Scientist: How does an antibody grip a surface where aromatic side chains and exposed backbone lie among both positive and negative charges? That is the problem posed by this site on a DUF7253 domain-containing protein.

Target: MARFYGIVGFGNTVEVRPGVMEDVIVEKPYYGDVLRPARSFEQGEKVISDVTASNRISVVADDYANENVFAIRFVEWKGVLWSVSNVEEQRPRLIFRLGEVYNGPRAPAPDSGDE

Starting antibody Fv: VH: QVQLQQSGPGLVKPSGTLSLTCAVSGASIEDSLYLSWVRQSPGRGLEWIGGILLLELIKYSPSLKSRVTMSVDQPKNQFSLHLTSVTAADTAVYYCAREDNPGNYWGQGTLVTVSS VL: DIQLTQSPSSLSVSVGDRVTITCRASQAIRFFLAWYQQKPGKAPKLLLYAASLLESGVPSRFSGSGSGTDFTLTISSLQPEDFATYYCQHDVLVSFFGGGTKVEIK

The predicted pose of the binder on its target:
């Protein structure tokens, strides 16, 4: 069973006023798996020291994710935002390669008073 | 079968250091998604002590962070907890835990008593 | 810091009863909430994650709901093996547990 259930952030730059551009972040939850780095020994490859390969996350994509692949900015898991350095399409999945911790904008948090 | 086996002394003197080790069998610690320590004192609920995410990020409970360290020994397939300057308030059952894909695994628990 | 407040702290119930336990977060935590069951002398056992998703092997009589700050664990028809203490947890890197709810025989 998949152990990933987390937020994917999609960012688009939009014109909010003439000549004024802002990043708009849309956040949506997805199911999937956190994939372990590939190890050459287990696959019969000779390279065994490549344990620094980045972790990957596979999500079951919906129409929105498939239509907005170019806009993916981060994947949130365990409350940490990870930048996405590469996206591979393996229908019905998208595979995200995690980069560094993401420190960019995200969608506004809900007002705690209205919760 | 993934199993977590805890070891370490069950009795620690006041002002000493509590040290526990969690040995992982049936899976590589390198593939762990989240490793953590949790304790439960008599008559109280569960208290998270600290966690290690993707073997990259380590965070500790705000109330304990001045006294706690966690570490991973990849060659031995183990992770450990150290809590310094202990008092009677640190008497508790200590659990290690591991989250995988798939699986949520817990050690058997170790009662640690802080007593002269 | 996130605080999780569980209610009630204890319940006296009979086999077959519908049991409802609540967990309230001091700030919005979206869906990052897990539920655990713990029996005396045993390690906690994960029941639900992401507020409502059932862990493998957990009976379907257990269900969860909620998002934001208010979360509920429901046992639709209590079985003898369900007498235990239940904990909610903010299931992120820096984690917190609720105070627990003891479900005991009436």
């Amino acid at each position: 069973m998949a152990r990933f259930y987390g937020i994917v952030g999609f960012g688009n730059t939009v014109e909010v006023r003439p000549g004024v551009m802002e990043d708009v972040i849309v956040e949506k939850p997805y199911y999937g798996d956190v994939l372990r780095p590939a190890r050459s020994f287990e696959q019969g490859e000779k390279v065994i020291s490549d344990v620094t390969a980045s972790n990957r996350i596979s999500v079951v994509a919906d129409d929105y994710a498939n239509e907005n692949v170019f806009a993916i900015r981060f994947v949130e898991w365990k409350g940490v935002l990870w930048s996405v350095s590469n996206v591979e399409e393996q229908r019905p999945r998208l595979i995200f390669r995690l980069g560094e911790v993401y420190n960019g904008p995200r969608a506004p948090a809900p007002d705690s008073g209205d919760e | 079968q993934v199993q977590l086996q805890q070891s370490g002394p069950g009795l620690v003197k006041p002002s000493g250091t509590l040290s526990l080790t969690c040995a992982v069998s049936g899976a590589s610690i390198e593939d762990s998604l989240y490793l953590s320590w949790v304790r439960q004192s008599p008559g109280r609920g569960l208290e998270w002590i600290g966690g290690i995410l993707l073997l990259e990020l380590i965070k500790y409970s705000p109330s304990l962070k001045s006294r706690v360290t966690m570490s991973v020994d990849q060659p031995k397939n183990q992770f450990s907890l150290h809590l310094t300057s202990v008092t009677a308030a640190d008497t508790a059952v200590y659990y290690c835990a591991r989250e995988d894909n798939p699986g949520n695994y817990w050690g058997q628990g170790t009662l640690v008593t802080v007593s002269s | 810091d996130i605080q999780l407040t569980q209610s009630p702290s204890s319940l006296s119930v009979s086999v077959g009863d519908r049991v409802t336990i609540t967990c309230r977060a001091s700030q919005a935590i979206r869906f990052f909430l897990a539920w655990y069951q713990q029996k005396p002398g045993k390690a906690p056992k994960l029941l639900l994650y992401a507020a409502s998703l059932l862990e493998s092997g957990v009976p379907s009589r257990f269900s969860g709901s909620g998002s934001g700050t208010d979360f509920t664990l429901t046992i639709s028809s209590l079985q003898p093996e369900d007498f235990a203490t239940y904990y909610c947890q903010h299931d992120v890197l820096v984690s917190f547990f609720g105070g627990g709810t003891k479900v005991e025989i009436k």

Colleague: It has to cover the nonpolar patches while giving polar groups suitable partners. The target's strands present Y5, I7, E76, W77 and W82, and its loops present R36 and K78. Every structure and binding effect here is a prediction and may be mistaken. Numbering runs sequentially along each chain, and each step is compared with the parent sequence, the best design so far.

Scientist: What does heavy-chain E to I at position 56, in CDR-H2, do?

Colleague: It is predicted to leave binding about the same. The glutamate only grazes the target's W82, whereas isoleucine rests against T52, A53 and W82. Heavy-chain N101 meanwhile loses its packing with the target's R3 and D33, perhaps offsetting that gain. The parent sequence stays.

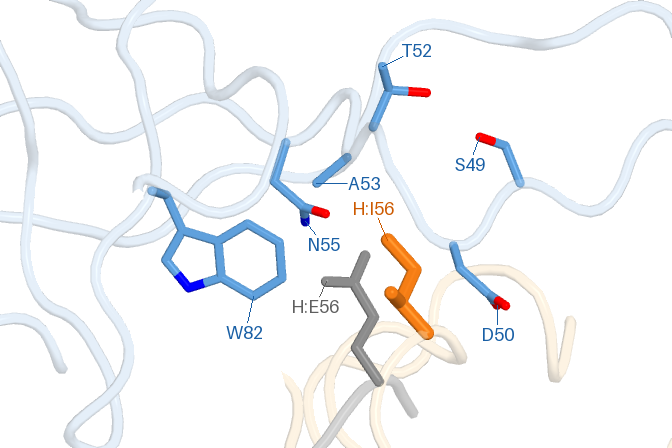
Heavy-chain E to I at position 56 near target T52, A53 and W82, with the old side chain gray, the new one orange and the target blue. Dashes in these pictures mark polar contacts in a single prediction; only those that persist from model to model count as bonds in the text.

Scientist: And heavy-chain E to W at position 56, with light-chain F to H at position 31, in CDR-L1?

Colleague: That pair is predicted to diminish binding sharply and is dropped. Light-chain F31 normally covers the target's Y5, G6 and I7. Histidine may be too polar there, or tryptophan too bulky at 56, but the variant has no reliable pose to settle it.

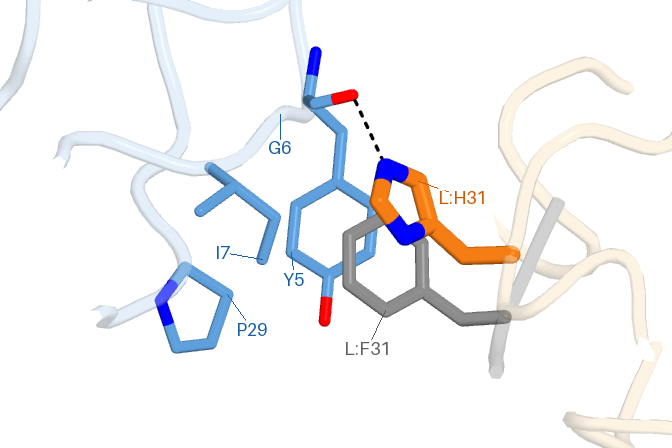
Light-chain F to H at position 31, with target Y5, G6, I7 and P29.

Scientist: What about heavy-chain P to K at position 102, in CDR-H3, with light-chain D to P at position 91, in CDR-L3?

Colleague: Predicted binding hardly changes, so the parent sequence remains. The lysine brushes the target's M1 and A2, where proline had no steady contact. Light-chain 91 gives up its salt bridge to the target's K78, but the antibody shifts and heavy-chain E56 pairs with R39, which may compensate.

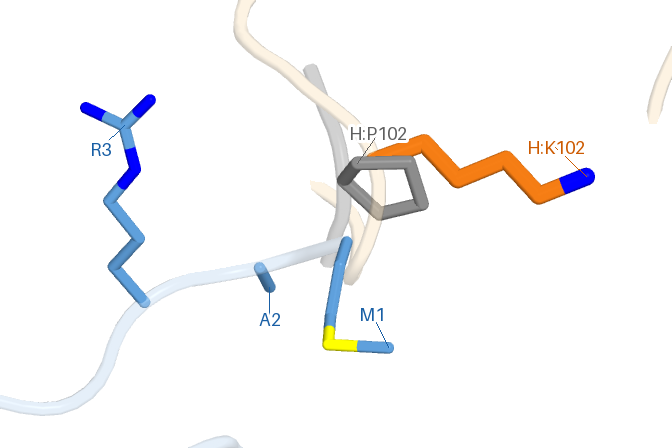
Heavy-chain P to K at position 102, with target M1, A2 and R3.

Scientist: Take light-chain S to D at position 52, in CDR-L2, with V to L at position 92, in CDR-L3.

Colleague: These are predicted to diminish binding, and neither is kept. Position 52 has no lasting contact either way, and leucine meets the target's K78 and G79 as valine does. However, the pose moves and light-chain D91 loses its salt bridge to K78. The larger side chain may crowd that loop, though it is not tested alone.

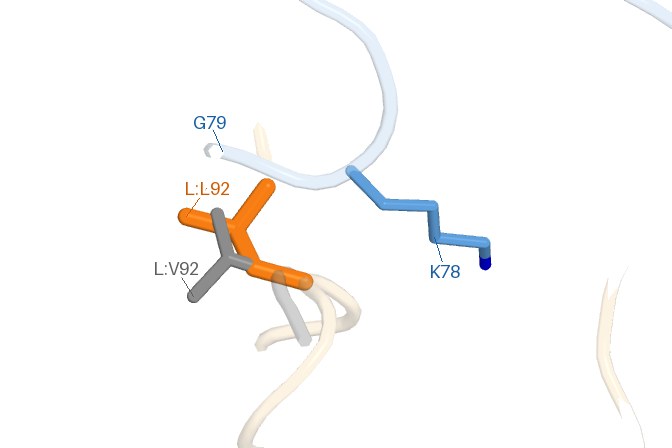
Light-chain V to L at position 92, with target K78 and G79.

Scientist: What if L becomes M at both heavy-chain position 54, in CDR-H2, and light-chain position 53, in CDR-L2?

Colleague: The step is predicted to diminish binding and is discarded. Heavy-chain M54 retains the contacts with the target's N55, W77 and W82, but light-chain M53 leaves Y5 and only skims Y31. The pose shifts, and heavy-chain E99 loses its salt bridge to R3. Branched leucine may fit those target tyrosines better than flexible methionine.

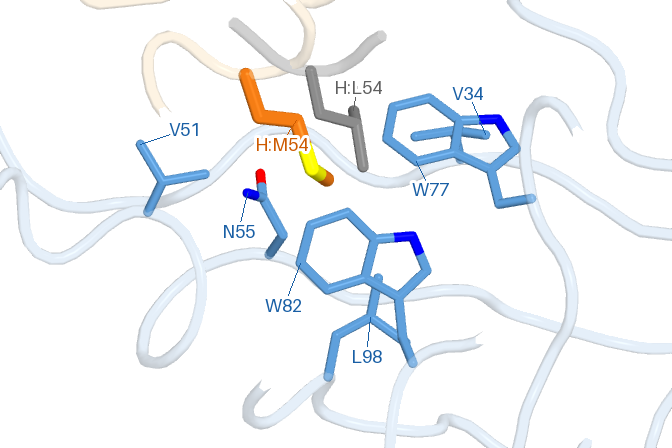
Heavy-chain L to M at position 54, with target N55, W77, W82 and L98.

Scientist: How about heavy-chain L to A at position 57, in CDR-H2, plus light-chain F to A at position 32, in CDR-L1, and D to Q at position 91?

Colleague: Together they are predicted to diminish binding greatly, so the parent sequence stands. In it, heavy-chain L57 covers the target's V80 and W82, light-chain F32 lies against E76, and light-chain D91 pairs with K78. Removing so much bulk and a charge plausibly undoes the fit, but no dependable pose emerges.

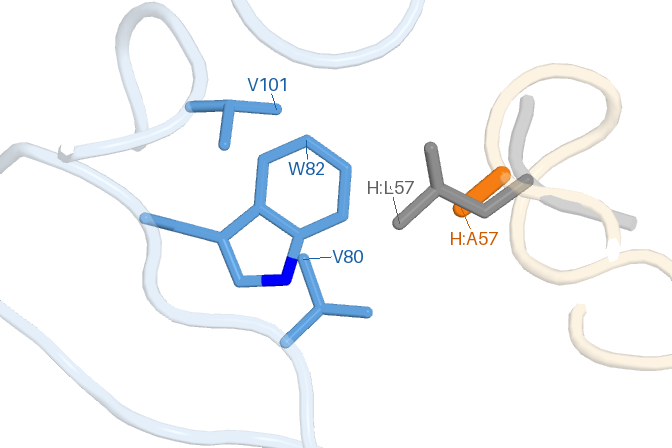
Heavy-chain L to A at position 57, with target V80, W82 and V101.

Scientist: And heavy-chain N to R at position 104, in CDR-H3, with light-chain R to M at position 30, in CDR-L1?

Colleague: Binding is predicted to stay roughly level, and neither carries forward. The new arginine sits near the target's K78, a like charge. The methionine gives up a salt bridge to the target's E76 but escapes repulsion from R106. Gains and losses may cancel.

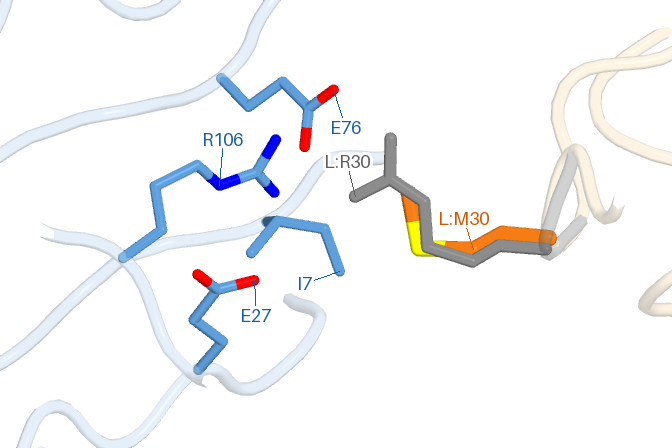
Light-chain R to M at position 30, with target E27, E76 and R106.

Scientist: What happens with heavy-chain Y to L at position 34, in CDR-H1, and light-chain V to S at position 92?

Colleague: This pair is predicted to boost binding and becomes the parent sequence. Heavy-chain 34 loses its contact with the target's K78, while the serine trades valine's nonpolar contact for a hydrogen bond to the K78 backbone. Heavy-chain E30, L33 and L54 also reach the target's R36. A small hydroxyl plausibly suits exposed backbone, but the credit cannot be divided.

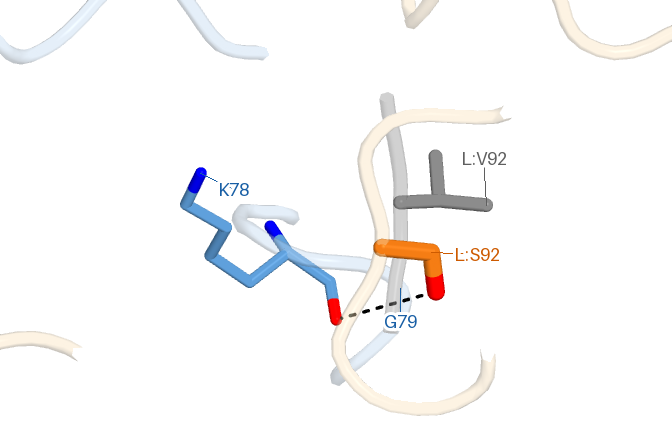
Light-chain V to S at position 92, with target K78 and G79.

Scientist: What about heavy-chain K to F at position 59, in CDR-H2, alone?

Colleague: It is predicted to diminish binding severely and is not kept. The lysine has no steady target contact, while phenylalanine touches V51 in a shifted pose. Heavy-chain L33 comes away from the target's R36 and W77, and L54 from W82. The new contact seems a poor trade for covering those tryptophans.

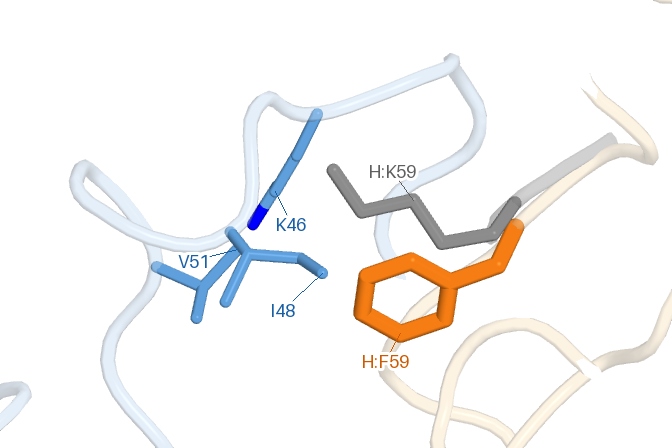
Heavy-chain K to F at position 59, with the old binder laid onto the new pose near target K46, I48 and V51.

Scientist: Consider heavy-chain E to D at position 30, in CDR-H1, and L to D at position 53, in CDR-H2, with light-chain F to Y at position 32.

Colleague: The combination is predicted to diminish binding heavily, and all three are dropped. In the parent sequence, heavy-chain E30 hydrogen-bonds through its backbone to the target's R36, heavy-chain L53 lies against W77 and K78, and light-chain F32 meets G6, I7 and E76. Burying aspartate beside tryptophan could be costly, but without a trustworthy pose that remains an inference.

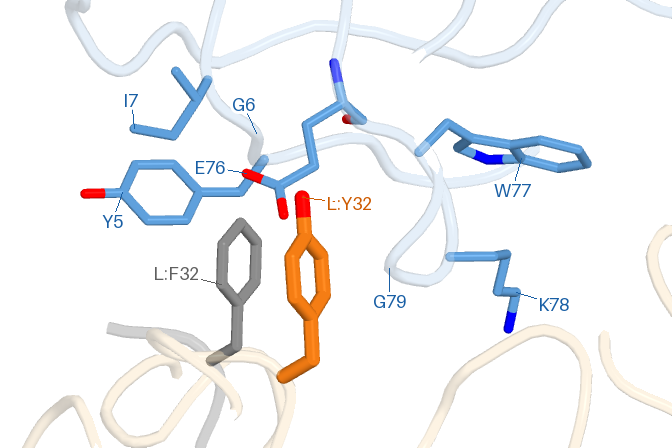
Light-chain F to Y at position 32, with target G6, I7, E76 and W77.

Scientist: And light-chain L to P at position 93, in CDR-L3?

Colleague: That mutation is predicted to diminish binding drastically, so leucine stays. Its backbone hydrogen-bonds to the backbone of the target's K78. Proline lacks an amide hydrogen and restricts the loop's shape, either of which could break that link, although the variant's pose is uncertain.

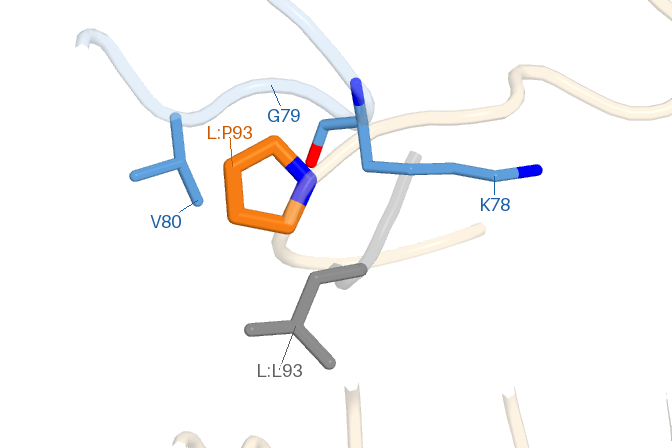
Light-chain L to P at position 93, laid onto the earlier design's pose near target K78, G79 and V80.

Scientist: What does light-chain F to Y at position 32 do by itself?

Colleague: It is predicted to boost binding and joins the parent sequence. The ring still lies against the target's G6 and E76, and tyrosine adds hydrogen bonds to E76 and the I7 backbone. These apparently outweigh some lost heavy-chain contacts with R36. The earlier triple mutant's loss therefore probably comes from its heavy-chain mutations.

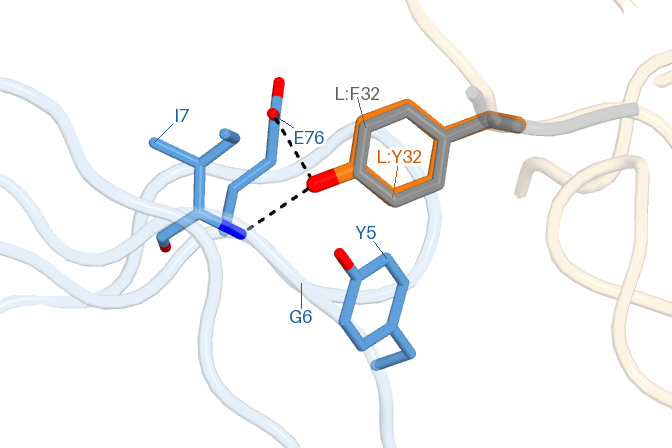
Light-chain F to Y at position 32, with target Y5, G6, I7 and E76.

Scientist: How about heavy-chain L to Y at position 54, with light-chain Y to F at position 49, in the framework?

Colleague: The predicted effect on binding is negligible, and the parent sequence holds. Heavy-chain Y54 meets the same target residues as leucine: N55, W77 and W82. Light-chain 49 exchanges a hydrogen bond to the target's A2 backbone for contact with R3, seemingly an even trade.

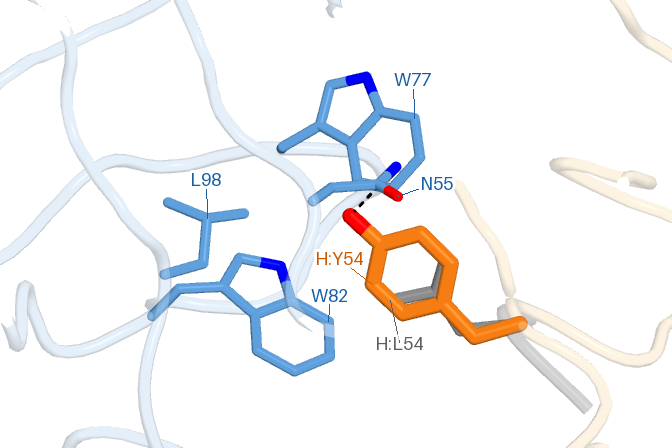
Heavy-chain L to Y at position 54, with target N55, W77, W82 and L98.

Scientist: And light-chain Y to E at position 32?

Colleague: Glutamate is predicted to diminish binding steeply, so tyrosine remains. The ring contacts and the hydrogen bonds to the target's I7 and E76 disappear. A negative charge now sits near E76, and repulsion probably adds to the loss.

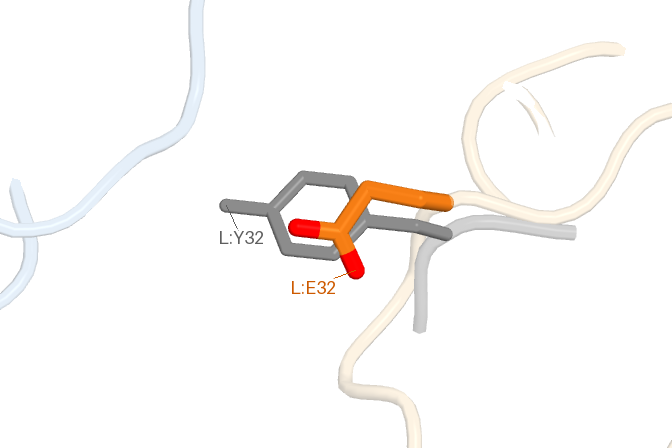
Light-chain Y to E at position 32, with the old binder laid onto the new pose and no target residue close enough to draw.

Scientist: What about heavy-chain L to Q at position 54, with light-chain R to E at position 30 and Y to K at position 32?

Colleague: This step is predicted to diminish binding markedly and is set aside. Heavy-chain Q54 hydrogen-bonds to the target's N55 but leaves W82. Light-chain 30 loses the salt bridge it makes to E27 in this parent sequence. Light-chain K32 pairs with E76 but abandons G6 and I7, and the pose shifts. The new polar links seem unable to replace what is lost.

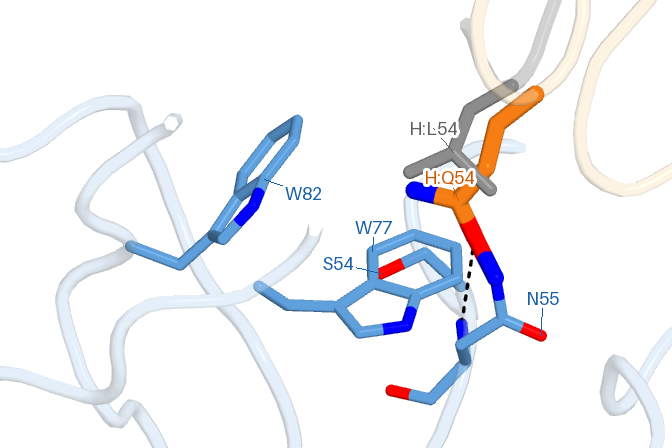
Heavy-chain L to Q at position 54, with target N55, W77 and W82.

Scientist: Take heavy-chain L to F at position 54, P to I at position 102 and N to E at position 104.

Colleague: These are predicted to boost binding, and all enter the parent sequence. F54 keeps the contacts with the target's N55, W77 and W82 and also reaches L98. Proline at 102 only brushes R3, whereas I102, with an amide hydrogen available, bonds backbone to backbone with M1. Position 104 has no steady contact before or after. Deeper packing and the backbone link are plausible contributors, but neither is isolated.

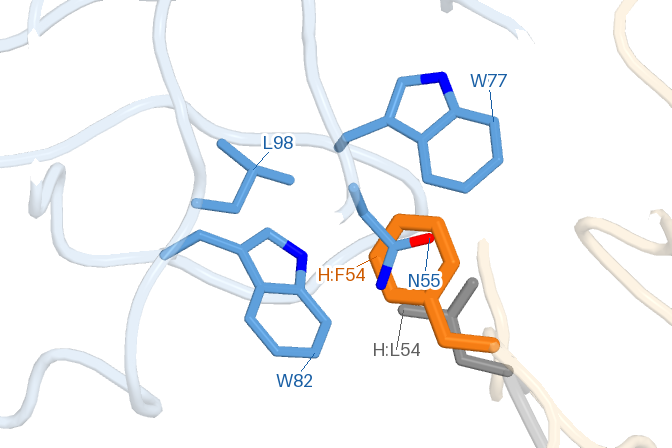
Heavy-chain L to F at position 54, with target N55, W77, W82 and L98.

Scientist: And light-chain A to L at position 28, in CDR-L1, with S to R at position 92?

Colleague: They are predicted to diminish binding substantially and are not adopted. Leucine reaches the target's D111, where alanine has no steady partner. Serine by now only grazes K78 and G79, while arginine presses against both, hydrogen-bonds to G79 and pairs with E76. Yet light-chain Y32 loses its hold on G6 and the I7 backbone, suggesting that arginine disturbs this neighbour.

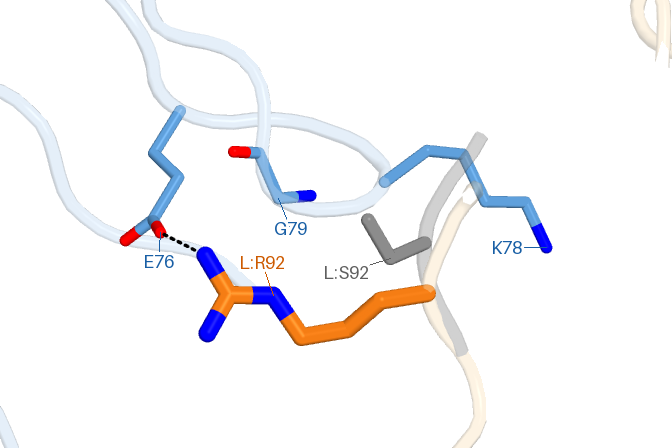
Light-chain S to R at position 92, with target E76, K78 and G79.

Scientist: Which design is best overall?

Colleague: The current parent sequence, whose mutations are predicted to boost binding greatly over the start, with a confidently modelled interface. It carries heavy-chain L34, F54, I102 and E104, and light-chain Y32 and S92.

Final design: VH: QVQLQQSGPGLVKPSGTLSLTCAVSGASIEDSLLLSWVRQSPGRGLEWIGGILFLELIKYSPSLKSRVTMSVDQPKNQFSLHLTSVTAADTAVYYCAREDNIGEYWGQGTLVTVSS VL: DIQLTQSPSSLSVSVGDRVTITCRASQAIRFYLAWYQQKPGKAPKLLLYAASLLESGVPSRFSGSGSGTDFTLTISSLQPEDFATYYCQHDSLVSFFGGGTKVEIK

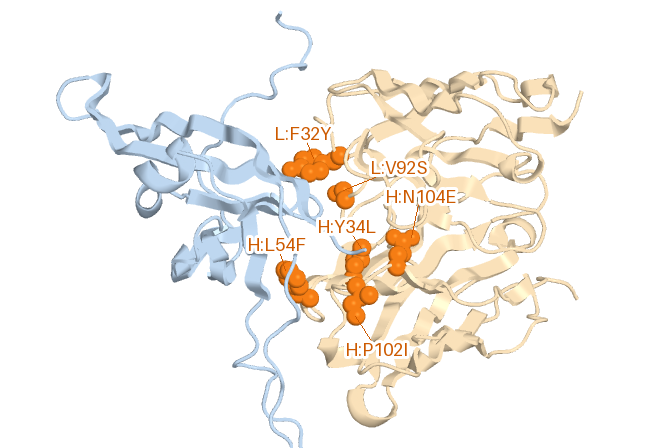
The whole final complex, with the target pale blue, the binder pale orange and side chains that differ from the start as orange spheres.

Scientist: So what does this target want from a binder?

Colleague: The predictions favor nonpolar cover for the target's W77, V80 and W82, from heavy-chain L33, L53, F54 and L57. Across the site, they favor light-chain F31 and L53 against the target's Y5, and light-chain Y32, whose ring and hydroxyl serve G6, I7 and E76 together.

Around the target's K78, they favor acidic partners at heavy-chain 99 and light-chain 91, a small residue at light-chain 92, and an intact backbone hydrogen bond from light-chain 93. Heavy-chain D31 pairs with the target's R36, and heavy-chain I102 offers backbone to M1.

They disfavor proline at light-chain 93, phenylalanine at heavy-chain 59 and glutamate at light-chain 32. Less certainly, since those mutations come in groups, they also disfavor lysine at light-chain 32, bulk at light-chain 92 and polar replacements for the side chains covering the target's tryptophans.